# Mutations of an antibody Fv against Salmonella enterica exodeoxyribonuclease VIII

The binder covers a surface of Salmonella enterica exodeoxyribonuclease VIII formed by a short hydrophobic strand, the loop that follows it and a glutamate-rich helix. All structures and outcomes described here are computed predictions, and none has been measured.

Target sequence: MDTEKTKSLDTGTAFHCRVLEPEEFSKRFIIAPEFNRRTSAGKEEEKTFLEECARTGITVLTAEEGRKIEFMYQSVMALTECIAGEVDQ

Starting Fv: VH: QVQLVQSGAEVKKPGASVKVSCKASGYISLEAYIHWVRQAPGQGLEWMGRIFIDFGTTKYAPRLQDRVTMTRDTSTSTVYMELSSLRSEDTAVYYCARGDKYGLDYWGQGTTVTVSS VL: DVVMTQSPLSLPVTLGQPASISCKSSQSLLTRKDLNALNWFQQRPGQSPRRLIYEASNRASGVPDRFSGSGSGTDFTLKISRVEAEDVGVYYCMQELETPLTFGQGTRLEIK

Numbering is sequential along each chain, and binder residues are marked VH or VL. Initially, VH spans the target from Ile30 in the strand to Cys53 in the helix, while VL lies mainly along target Arg38 to Ala41.

Round 1. The binder is altered by VL E98I, and its predicted grip loosens relative to the starting design. The CDR-L3 glutamate only grazes target Ser40 and Ala41. The isoleucine variant cannot be placed reliably, so the contacts leave the loss unexplained. The mutation is dropped.

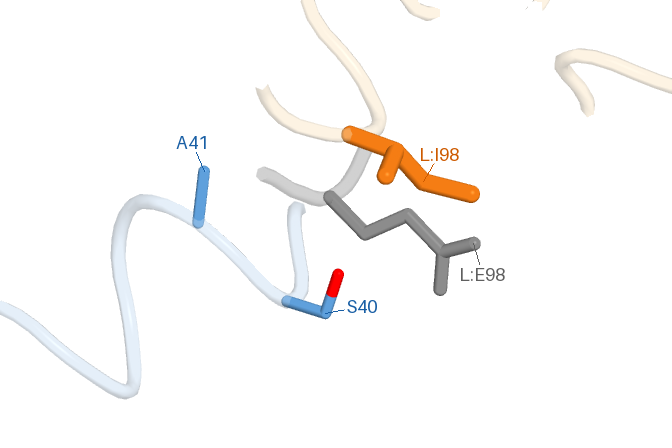
VL E98I beside target Ser40 and Ala41, with the old side chain in gray, the new one in orange and target residues in blue. Dashes in these pictures mark polar contacts in a single prediction; the text goes by what most predictions agree on, which may be fewer bonds.

Round 2. After VH I28N + R50Y, the interface is predicted to be more stable, making this the best design so far. VH Tyr50 rests against target Glu45 as the arginine does, but without the salt bridge. VH Asn28 brushes target Ile31, whereas the isoleucine has no steady partner, and VH Tyr27 gains contact with target Glu70. The salt bridge appears dispensable, although neither mutation can be credited alone.

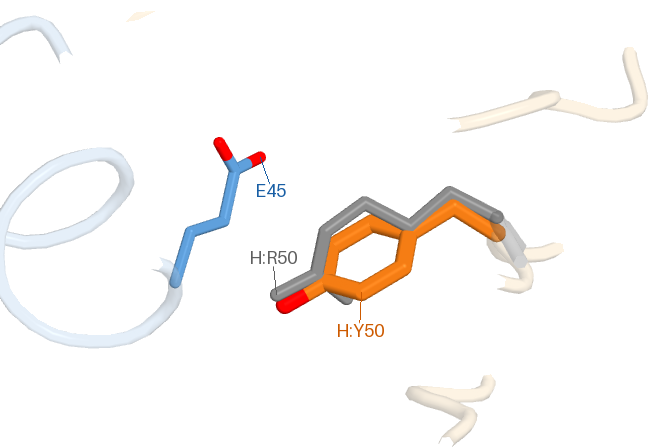
VH R50Y beside target Glu45.

Round 3. Introduced into the best design so far, VH Y27K + F55R is a large setback for predicted binding and is discarded. Beforehand, VH Tyr27 lies against target Glu70, and VH Phe55 nestles among target Ile30, Phe49, Glu52 and Cys53. The variant has no dependable pose. A charge in the largely hydrophobic site of VH Phe55 is a likely cost, but the two effects are not separated.

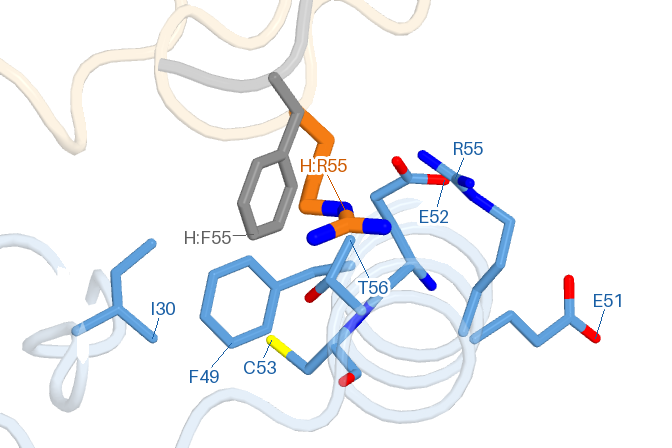
VH F55R, overlaid on the earlier pose, near target Ile30, Phe49, Glu52 and Cys53.

Round 4. In the VL E96S variant, the modelled hold is stronger, and the mutation is carried forward. Both residues make only marginal contact with target Thr39 and Ala41. Elsewhere, VH Lys101 loses a backbone hydrogen bond to target Asn36, and VL Leu35 no longer packs against target Arg38. These changes do not explain the gain, though removing a negative charge near an acidic helix may help.

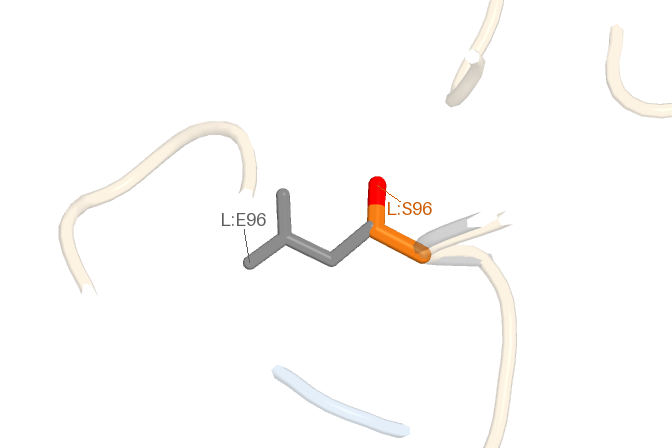
VL E96S, with no target residue close enough to be drawn.

Round 5. Against the best design so far, VH N28T gives a flat computed outcome for binding, and asparagine stays. Threonine gives up the faint contact with target Ile31, which suggests that this contact contributes little.

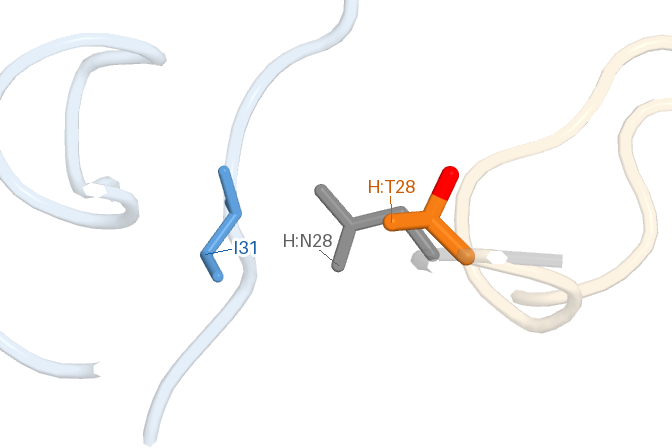
VH N28T beside target Ile31.

Round 6. The binder is altered by VH F55Y, and its predicted grip is greatly loosened. Phenylalanine fits between target Ile30 on the strand and Phe49, Glu52 and Cys53 on the helix, whereas the tyrosine variant cannot be positioned with confidence. Tyrosine adds only a hydroxyl, so the site probably lacks room or a hydrogen-bond partner for it. Phenylalanine is kept.

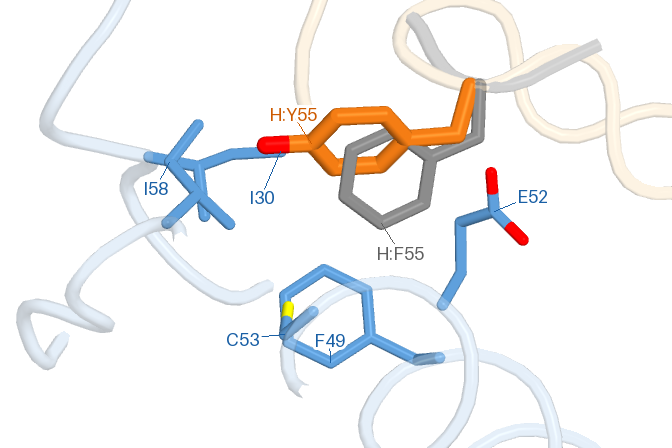
VH F55Y, overlaid on the earlier pose, near target Ile30, Phe49, Glu52, Cys53 and Ile58.

Round 7. After VH F52L, the interface is expected to be far less stable, and the mutation is rejected. The phenylalanine ring spans target Ile30, Pro33 and Phe49, while leucine reaches only Phe49. A broad aromatic side chain seems necessary to engage strand, loop and helix together.

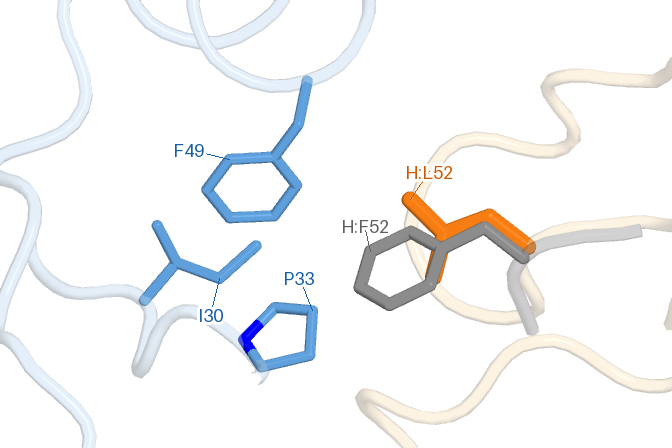
VH F52L beside target Ile30, Pro33 and Phe49.

Round 8. Introduced together, VH K101H + VL E98Q are a major setback for modelled binding, and neither is kept. VH Lys101 in CDR-H3 runs along target Glu34, Phe35 and Asn36, and VL Glu98 skims target Ser40 and Ala41. Histidine lacks the reach of lysine and glutamine removes a charge, but the variant's placement is too uncertain to show which matters.

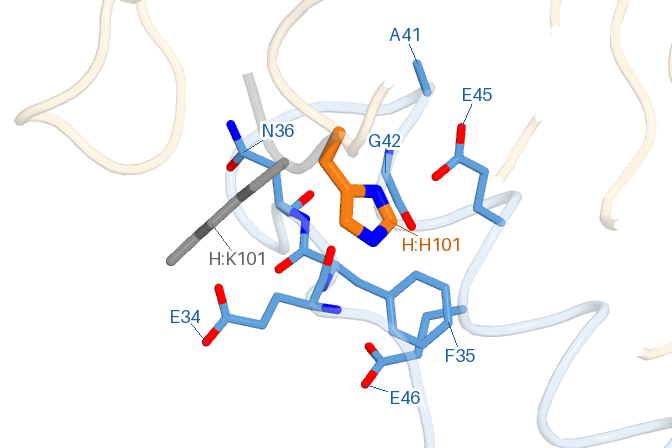
VH K101H, overlaid on the earlier pose, near target residues including Glu34, Phe35 and Asn36.

Round 9. In the VL A37L + E98Y variant, the predicted hold is much weaker, and the pair is set aside. VL Ala37 lightly touches target Thr39, as VL Glu98 does target Ser40 and Ala41. No reliable pose emerges with the larger side chains. Crowding is one possible cause, and loss of the glutamate, shared with rounds 1 and 8, is another.

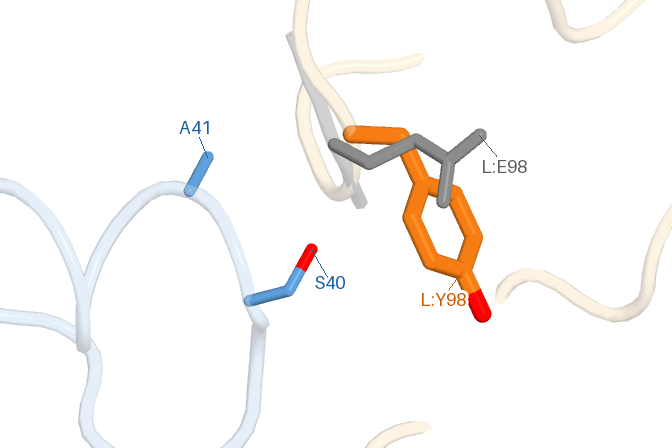
VL E98Y, overlaid on the earlier pose, near target Ser40 and Ala41.

Round 10. Compared with the best design so far, VL S96T leaves computed binding about level, so serine remains. Threonine keeps the same glancing contacts with target Thr39 and Ala41, suggesting that either small, neutral side chain suits the position.

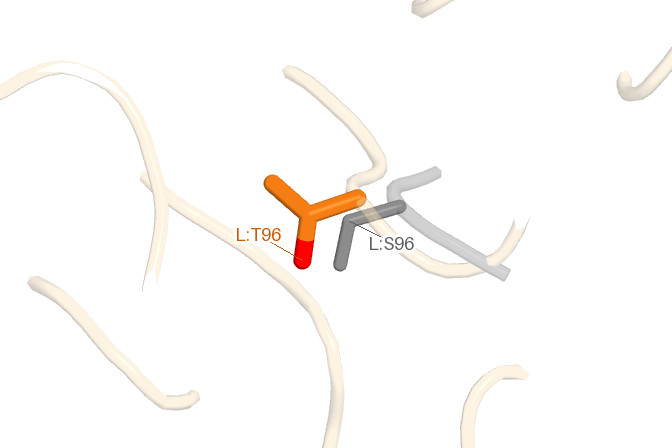
VL S96T, with no target residue close enough to be drawn.

Round 11. The binder is altered by VL R32D, which tightens its predicted grip and is retained. The CDR-L1 arginine presses against target Arg38, bringing positive charges together. Aspartate touches Arg38 only lightly in this model, so the gain probably comes from replacing repulsion with attraction.

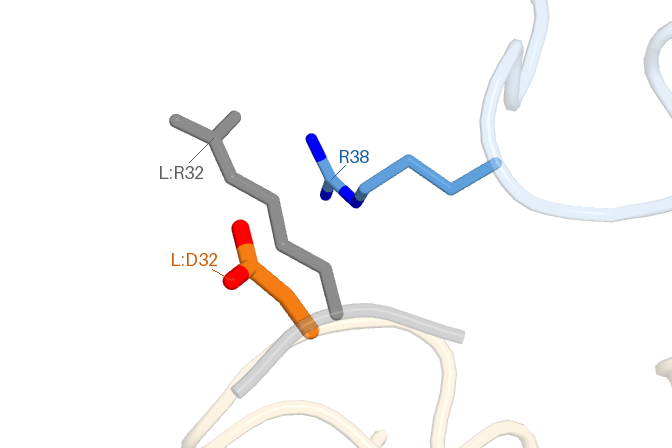
VL R32D beside target Arg38.

Round 12. After VH D54W + K59R, the modelled interface is more stable, and both mutations are carried forward. VH Asp54 contacts only target Ile30, while tryptophan also covers target Ser26 and Ile58. VH Arg59 preserves the salt bridge to target Glu44 without the lysine's packing. VH Glu31 gains a hydrogen bond to the backbone of target Ile31, and VH Thr57 loses its packing against target Thr48. This round alone cannot apportion the benefit.

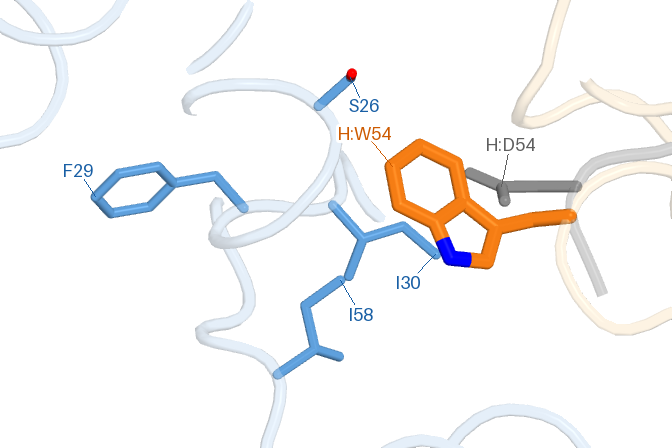
VH D54W beside target Ser26, Phe29, Ile30 and Ile58.

Round 13. Introduced into this binder, VH W54A is a neutral change for predicted binding, and tryptophan stays. Alanine loses target Ser26 and Ile58 and scarcely reaches Ile30, so the large ring apparently adds little. The gain in round 12 may instead reflect removal of the aspartate, the arrival of VH Arg59, or both.

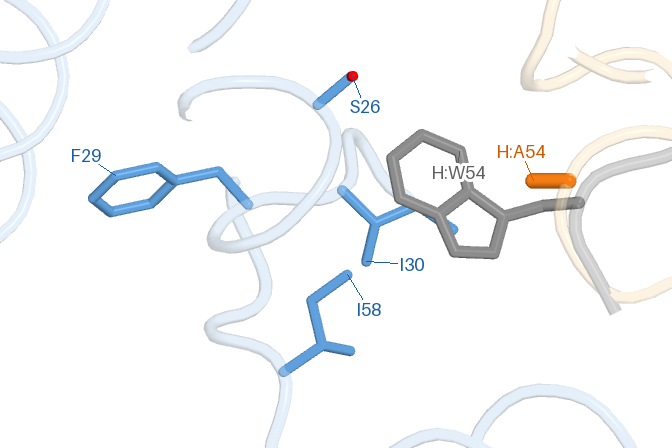
VH W54A beside target Ser26, Phe29, Ile30 and Ile58.

Round 14. In the VH Y33V variant, the computed hold is weaker, and tyrosine is kept. Tyrosine lies against target Pro33, Phe35 and Glu45 and hydrogen-bonds to the Glu45 backbone, whereas valine merely grazes Glu45. VH Phe52 also trades target Ile30 and Pro33 for Glu45 and Thr48, and VH Phe55 picks up target Thr56. The tyrosine may therefore help position the nearby rings as well as making contacts of its own.

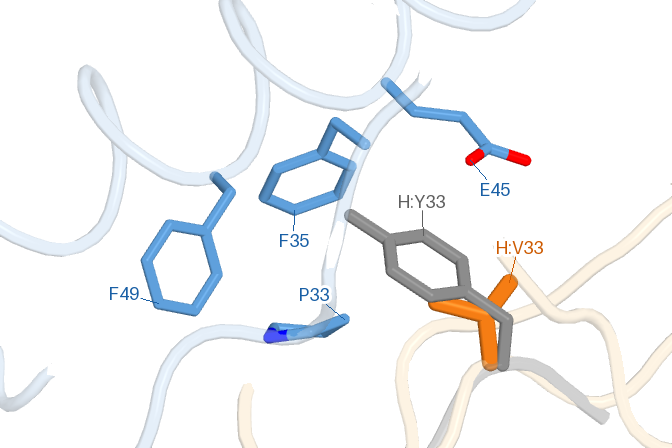
VH Y33V beside target Pro33, Phe35, Glu45 and Phe49.

Round 15. Against the best design so far, VH F52L + K101R is strongly negative for computed binding and is not adopted. VH Leu52 again keeps target Phe49 but loses Ile30 and Pro33. VH Arg101 forms a salt bridge with target Glu34 and a backbone hydrogen bond to Asn36, yet gives up packing against target Phe35 and Asn36 and approaches the like-charged Arg38. VH Arg59 gains packing against target Glu44, while VH Trp54 loses target Ser26. Given round 7, the leucine could explain the decline, leaving the effect of VH K101R unresolved.

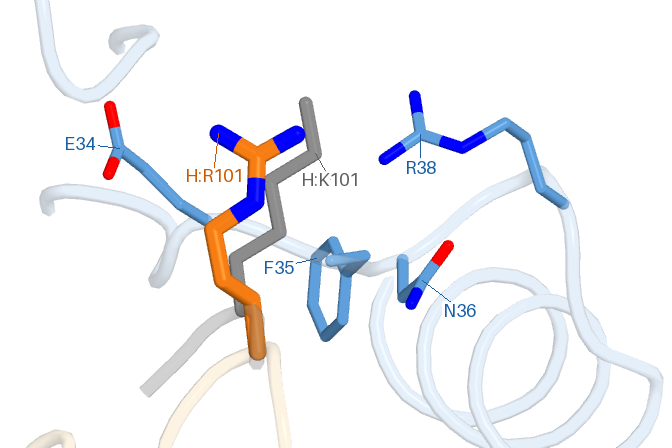
VH K101R beside target Glu34, Phe35, Asn36 and Arg38.

The best design overall is that of round 12, carrying VH I28N + R50Y + D54W + K59R and VL R32D + E96S. Its predicted binding is far better than that of the start, and its interface is modelled with confidence.

Final Fv: VH: QVQLVQSGAEVKKPGASVKVSCKASGYNSLEAYIHWVRQAPGQGLEWMGYIFIWFGTTRYAPRLQDRVTMTRDTSTSTVYMELSSLRSEDTAVYYCARGDKYGLDYWGQGTTVTVSS VL: DVVMTQSPLSLPVTLGQPASISCKSSQSLLTDKDLNALNWFQQRPGQSPRRLIYEASNRASGVPDRFSGSGSGTDFTLKISRVEAEDVGVYYCMQSLETPLTFGQGTRLEIK

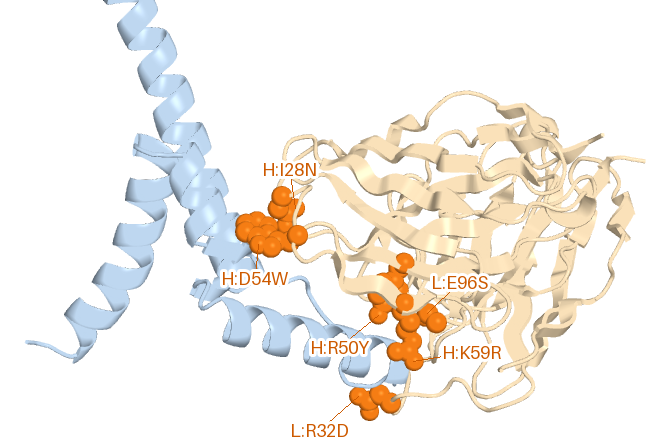
The final complex, with the target in pale blue, the binder in pale orange and side chains that differ from the start as orange spheres.

For this target, the predictions favor an aromatic core: phenylalanines at VH 52 and 55 over target Ile30 and Phe49, with tyrosine at VH 33 against target Pro33, Phe35 and Glu45. Around it, the favored design sets VH Tyr27 against target Ile31 and Glu70, VH Tyr50 against target Glu45, and VH Lys101 along the loop. VL Leu97 adds backbone hydrogen bonds with target Ser40 and Ala41.

At the edges, the predictions favor complementary charge. In the final model, VL Asp32 forms a salt bridge with target Arg38, as VH Arg59 does with target Glu44. VL 96 is better small and neutral than acidic, and VH 54 accepts either tryptophan or alanine. The changes to avoid are shrinking VH Tyr33 or Phe52, adding polarity at VH 55, placing a positive charge at VL 32, and replacing VL Glu98, whose apparent value its slight contacts do not explain.